# Side chains at a nanobody's interface with YhcF

A glutamate, the only acidic residue at its site, sat in a loop beside a hydrophobic patch on YhcF, a bacterial transcriptional regulator of the GntR family. This surface was the target for a ranked series of nanobody mutants. All structures and effects on binding were computational predictions, not experimental measurements.

The target: MADFIRIDPTSKVPPYEQIRSIVAIAAANGELPVGYRLPTVRALAGQLSVAVNTVARAYRELEQAGVVETRGRSGTFVAASGDDQRAEALAAARAYAEVISRVGLDHEEAVEILRAALRS

The starting nanobody: EVKLVESGGGLVQPGGSLRLSCAASGFPFQIYVMGWYRQTPGKQRDLVADIRMFFIRNYGDSVKGRFTISRDNTKNTVYLQMNSLKPEDTAVYYCARRQSTYTPAVDYWGQGTQVTVSS

The two are predicted to dock like this:
């Protein structure tokens, strides 16, 4: 659910641009991490009560700008938008989370292990 | 035009409570880190608390356990519930919009609201 995406119907800014800018800013601000999965075009259009083509245009413009990437049937994800350092960090964090899940380690302890590693 | 308007400050006795509000407009409020800072005369503005889009909260050490930051994205408002107030909490409290999660920089400040904790 992408509750952070909201359309102001009283704005003179077209809905597709409102959608595009919200996603782009949230990604640039670090609020949407690399790899965050966006809703499907149809799901978001239903959520916002806008035409499917409105969301599709916003997603296409985001993809053309490198903010998101489409992975076929897997969906649309926030891309590494020229931030290779954060993309690398995210990949490492996902690998760590997989290990933690596999061994069944407590999440709070997992965070503390990570904090200790960052201090060294 | 970005606007941040604080309210809820005032005079309160030690041990009392206040709730500060910051009404925001002119930007997509829900996707910004919002914060409360405070300043005593002659000192820099210090972080009191901030809150992210997904409601991750961060607090200054001196207010942990006593203050609670919250946000209502439908009203574009960020709140600071201040409990167990002490004289050292006396300051001007500022609402702030942070530039991003990657830097502590603030790009917009409110006008401030005075909180005075005194017998």
């Amino acid at each position: 659910m992408a509750d952070f995406i909201r359309i102001d119907p009283t704005s003179k800014v077209p809905p597709y641009e409102q959608i595009r800018s919200i996603v782009a800013i949230a990604a640039a601000n670090g609020e949407l991490p690399v790899g965050y999965r966006l809703p499907t075009v149809r799901a978001l259009a239903g959520q916002l009560s806008v035409a499917v083509n409105t969301v599709a245009r916003a997603y296409r413009e985001l993809e053309q700008a490198g903010v998101v990437e489409t992975r076929g049937r897997s969906g649309t994800f926030v891309a590494a938008s020229g931030d290779d350092q954060r993309a690398e960090a995210l990949a490492a964090a996902r690998a760590y989370a997989e290990v933690i899940s596999r061994v069944g380690l407590d999440h709070e302890e997992a965070v503390e292990i990570l904090r200790a590693a960052l201090r060294s | 035009e970005v606007k941040l308007v604080e309210s809820g400050g005032g005079l309160v006795q030690p041990g009392g409570s206040l709730r500060l509000s910051c009404a925001a407009s002119g930007f997509p409020f829900q996707i910004y880190v919002m914060g409360w800072y405070r300043q005593t005369p002659g000192k820099q503005r210090d972080l009191v608390a901030d809150i992210r889009m997904f409601f991750i909260r961060n607090y200054g050490d001196s207010v942990k356990g006593r203050f609670t930051i919250s946000r209502d994205n439908t009203k574009n408002t960020v709140y600071l519930q201040m409990n167990s107030l002490k004289p050292e909490d006396t300051a001007v409290y500022y609402c702030a919009r942070r530039q991003s999660t990657y830097t502590p920089a603030v790009d917009y400040w409110g006008q401030g609201t005075q909180v005075t904790v005194s017998s």

Numbering ran sequentially along each chain, without an antibody scheme. In the starting model, the binder's Arg52 paired with that glutamate, target Glu31. The binder's first recognition loop, CDR1, lay against target Phe4 and a nearby helix, while CDR3 followed target Asn29 and Gly30.

## Threonine 101 to alanine

Alanine at binder position 101 was disfavored by the calculation. This CDR3 threonine had hydrogen-bonded to the backbone of target Asn29 and touched Glu31. The mutant could not be placed reliably, so which contacts survived was unknown.

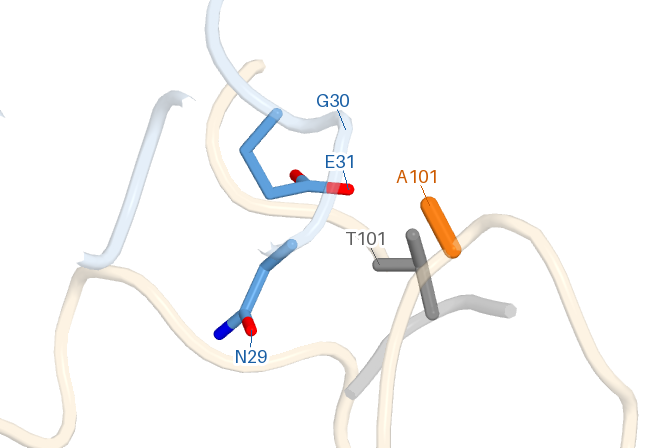
Threonine 101 to alanine near target Asn29, Gly30 and Glu31, with the old side chain gray, the new one orange and the target blue. Dashes in these pictures mark polar contacts in a single prediction; the description keeps to bonds found in a majority of the models.

## Isoleucine 31 to tryptophan, tyrosine 102 to glutamine

The calculation strongly disfavored this pair. Binder Ile31 had nestled among target Phe4, Ile22, Ile25 and Ala26, while binder Tyr102 had met target Asn29, Gly30 and Arg86. No dependable pose emerged. Tryptophan may have crowded the patch, but the two effects were inseparable.

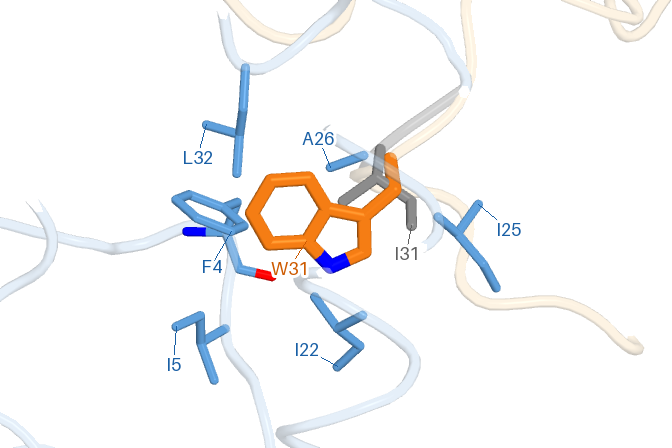
Isoleucine 31 to tryptophan, overlaid on the earlier pose near target Phe4, Ile22 and Ile25.

## Arginine 52 to serine, serine 100 to threonine

Together, these substitutions were heavily disfavored. Binder Arg52 had formed a salt bridge with target Glu31 and a hydrogen bond to the Gly30 backbone, and binder Ser100 had touched target Asn29. The mutant's placement was uncertain, although serine's lack of charge and reach suggested one cause.

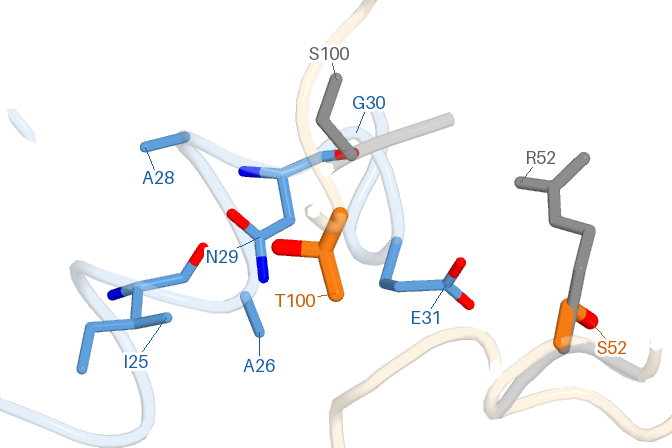
Arginine 52 to serine and serine 100 to threonine, overlaid on the earlier pose near target Asn29 and Glu31.

## Isoleucine 31 to phenylalanine

Phenylalanine at binder position 31 was strongly disfavored, and gave no trustworthy pose. Since it was hydrophobic too, the likely problem was shape: a flat ring may not have fitted where isoleucine sat between target Phe4 and the helix.

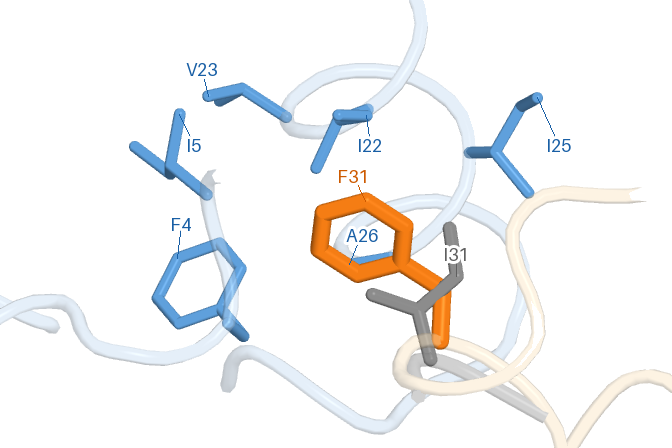
Isoleucine 31 to phenylalanine, overlaid on the earlier pose near target Phe4, Ile22 and Ala26.

## Tyrosine 102 to aspartate

The calculation disfavored aspartate here by a wide margin. The binder's tyrosine had covered target Asn29 and Gly30 and hydrogen-bonded to Arg86. A short carboxylate probably could not replace that broad surface, though no firm model showed its position.

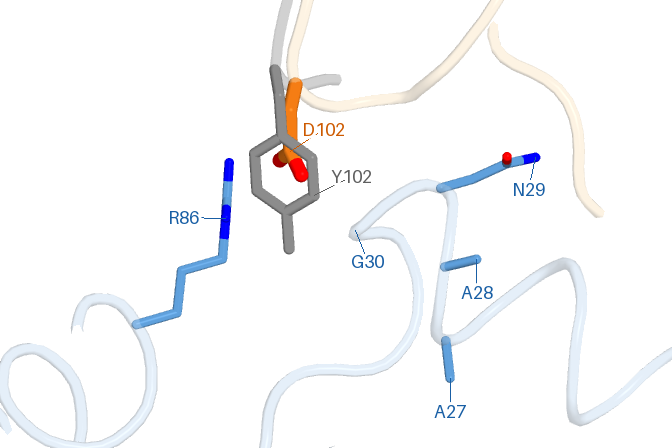
Tyrosine 102 to aspartate, overlaid on the earlier pose near target Asn29, Gly30 and Arg86.

## Arginine 57 to threonine, aspartate 107 to glutamate

This mutant was favored over the start and became the best design so far. Neither position touched the target consistently, before or after. Elsewhere, binder Phe54 reached target Phe4, and binder Thr101 gained packing and a hydrogen bond with target Gly30, while binder Arg52 lost its own bond there. Any benefit was presumably indirect.

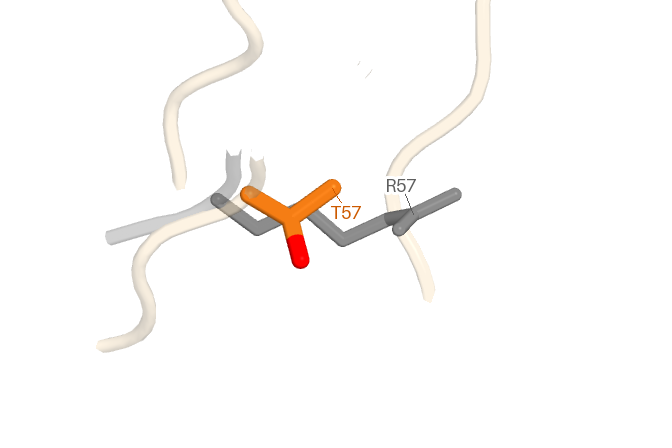
Arginine 57 to threonine, with no target residue near enough to draw.

## Phenylalanine 55 to glycine, threonine 101 to alanine

The calculation favored this combination, and both substitutions were carried forward. Binder position 55 made no lasting target contact in either form. Binder Ala101 kept the backbone-to-backbone bond with target Asn29 and still touched Gly30, but lost threonine's other hydrogen bonds. Binder Arg52 regained its bond to target Gly30, while binder Phe54 left target Phe4. Alanine alone had been disfavored in the starting design, so its effect may have depended on context, or the glycine may have outweighed it.

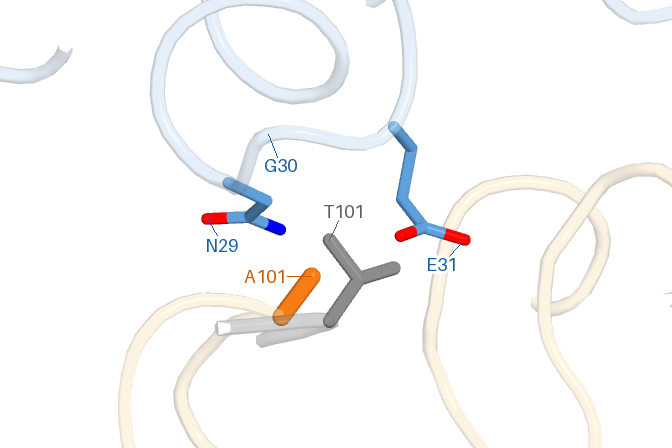
Threonine 101 to alanine beside target Asn29, Gly30 and Glu31.

## Tyrosine 102 to lysine

Against the best design so far, lysine was disfavored. It retained contact with target Asn29 and Gly30, adding a hydrogen bond to the Ala28 backbone and a salt bridge with Asp83. Binder Ala101, however, slipped off target Gly30. The new polar contacts perhaps failed to repay the cost of immobilizing a flexible chain.

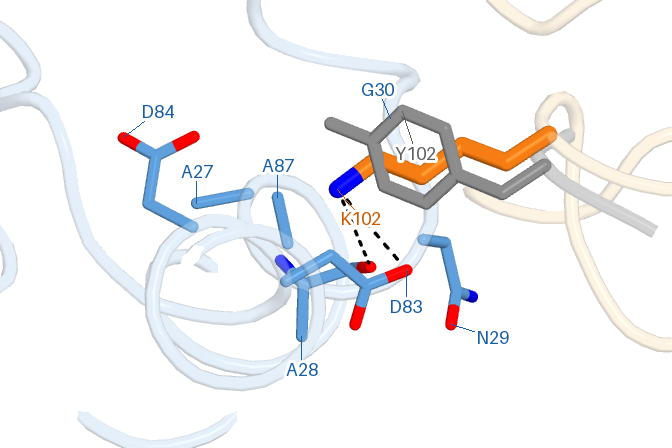
Tyrosine 102 to lysine near target Ala28, Asn29 and Asp83.

## Isoleucine 31 to phenylalanine, serine 100 to asparagine

This pairing was sharply disfavored. It replaced binder residues that had touched the hydrophobic patch and target Asn29, leaving no reliable pose. The result echoed phenylalanine alone and said little about asparagine.

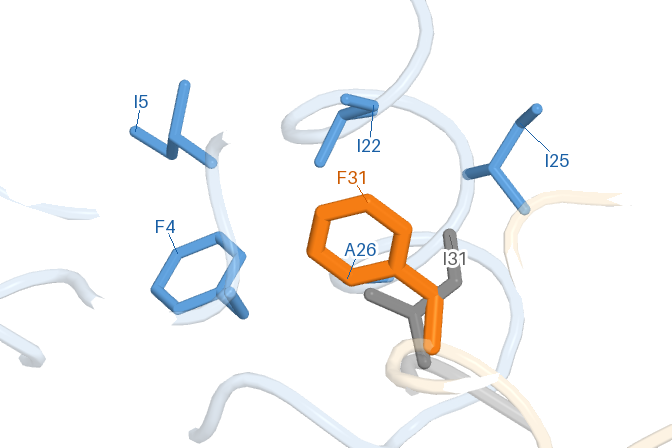
Isoleucine 31 to phenylalanine, overlaid on the earlier pose near target Phe4 and Ile25.

## Arginine 52 to histidine, tyrosine 102 to leucine

The calculation strongly disfavored these substitutions. Binder His52 hydrogen-bonded to target Glu31, but arginine's salt bridge and its bond to target Gly30 disappeared. Binder Leu102 touched target Gly30 and Arg86 while abandoning Asn29. Either loss could have mattered.

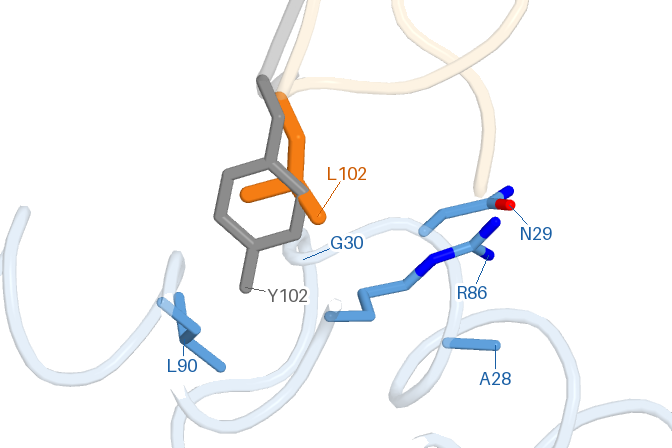
Tyrosine 102 to leucine near target Gly30 and Arg86, with the old binder overlaid on the new pose.

## Arginine 52 to glycine

Glycine at binder position 52 was heavily disfavored. It only grazed target Glu31, with no salt bridge and no bond to Gly30. Renewed contact between binder Tyr102 and target Arg86 did not compensate. This single substitution gave the clearest evidence that the long, positive side chain supported predicted binding.

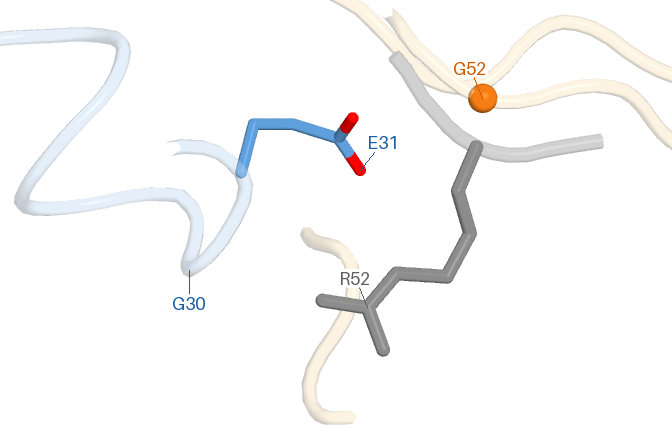
Arginine 52 to glycine beside target Gly30 and Glu31.

## Valine 33 to asparagine, arginine 52 to tyrosine

This mutant was disfavored by a large margin. Both original binder residues had rested against target Glu31, and their replacements yielded no convincing pose. Neither could offer the glutamate a positive charge, a plausible reason for the result.

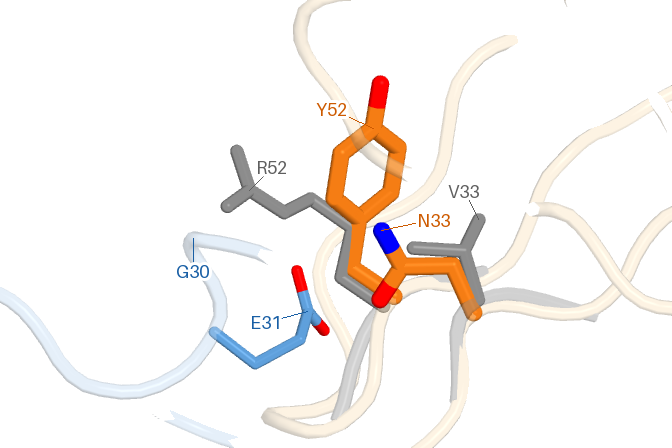
Valine 33 to asparagine and arginine 52 to tyrosine, overlaid on the earlier pose near target Gly30 and Glu31.

## Isoleucine 31 to leucine

The calculation strongly disfavored leucine and could not settle on a pose. Leucine matched isoleucine in size but branched one carbon farther out, suggesting that the hollow between target Phe4, Ile22, Ile25 and Ala26 selected for shape.

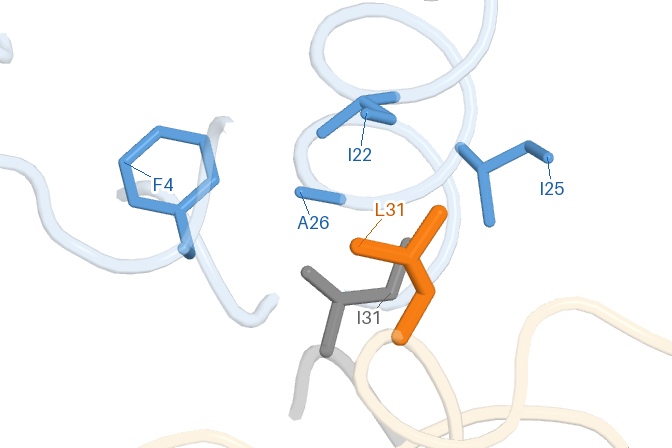
Isoleucine 31 to leucine among target Phe4, Ile22, Ile25 and Ala26.

## Arginine 52 to glycine, tyrosine 102 to histidine

The two substitutions were strongly disfavored. The binder gave up its charged partner for target Glu31 and changed the ring over Asn29 and Gly30, leaving its placement unresolved. Glycine alone had already been costly, so histidine's share was unknown.

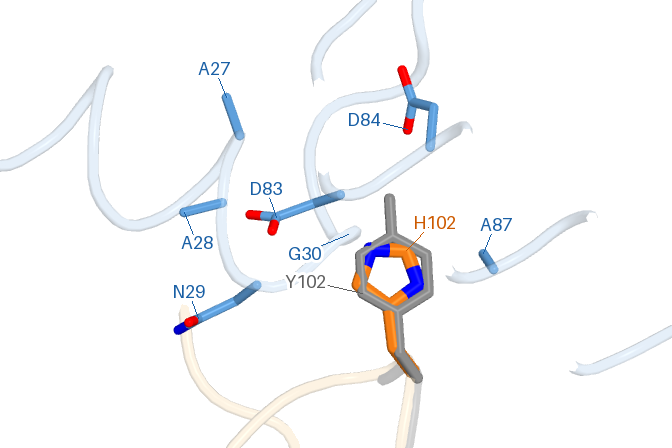
Tyrosine 102 to histidine, overlaid on the earlier pose near target Asn29 and Gly30.

## Valine 33 to alanine

Alanine at binder position 33 was favored and joined the best design so far. Valine had pressed against target Glu31, whereas alanine hardly reached it. The smaller side chain may have left more room for the glutamate to pair with binder Arg52, although no new contact appeared.

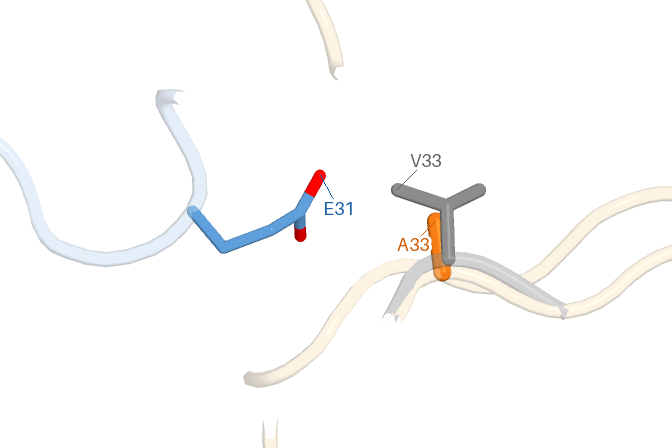
Valine 33 to alanine beside target Glu31, with the old binder overlaid on the new pose.

## Phenylalanine 54 to valine, asparagine 58 to phenylalanine

The calculation heavily disfavored this mutant. Binder Phe54 had spanned target Phe4, Leu32 and Tyr36, while binder Asn58 had no persistent partner on the target. Valine was probably too short to replace the ring, but the pose was uncertain and neither substitution was tested alone.

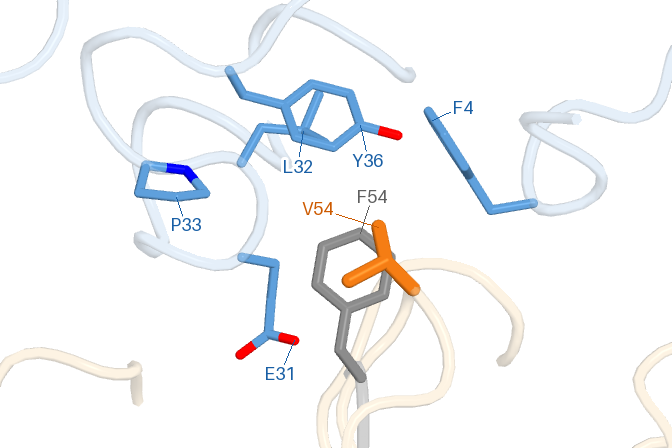
Phenylalanine 54 to valine near target Phe4, Leu32 and Tyr36.

## The resulting design and the target's preferences

The best design overall: EVKLVESGGGLVQPGGSLRLSCAASGFPFQIYAMGWYRQTPGKQRDLVADIRMFGITNYGDSVKGRFTISRDNTKNTVYLQMNSLKPEDTAVYYCARRQSAYTPAVEYWGQGTQVTVSS

It combined valine 33 to alanine, phenylalanine 55 to glycine, arginine 57 to threonine, threonine 101 to alanine and aspartate 107 to glutamate. The calculation strongly favored it over the start and modelled its interface confidently.

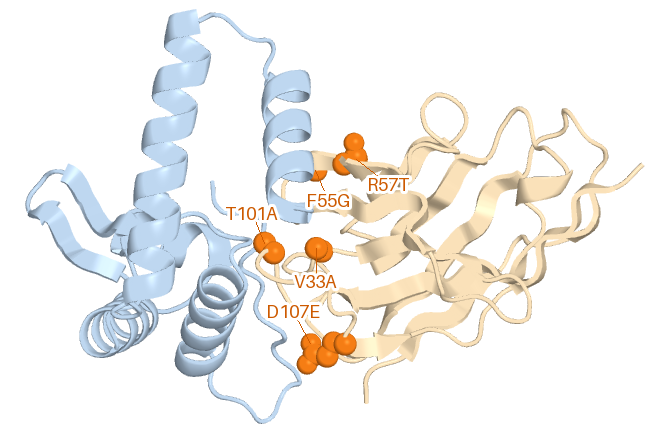
The final complex, with the target pale blue, the binder pale orange and the changed side chains as orange spheres.

The predictions favored isoleucine at binder position 31 against the hydrophobic patch, and arginine at 52 facing target Glu31, with a small alanine nearby at binder position 33. They preferred tyrosine at binder position 102 against target Asn29 and Gly30 and, less conclusively, phenylalanine at binder position 54. Hydrogen bonds from binder Gln30, Met53, Asn73 and Ala101 completed the interface, though the first three were never varied.

By these predictions, the binder substitutions to avoid were rings or different branching at position 31, loss of the long positive side chain at 52, and aspartate or lysine at 102.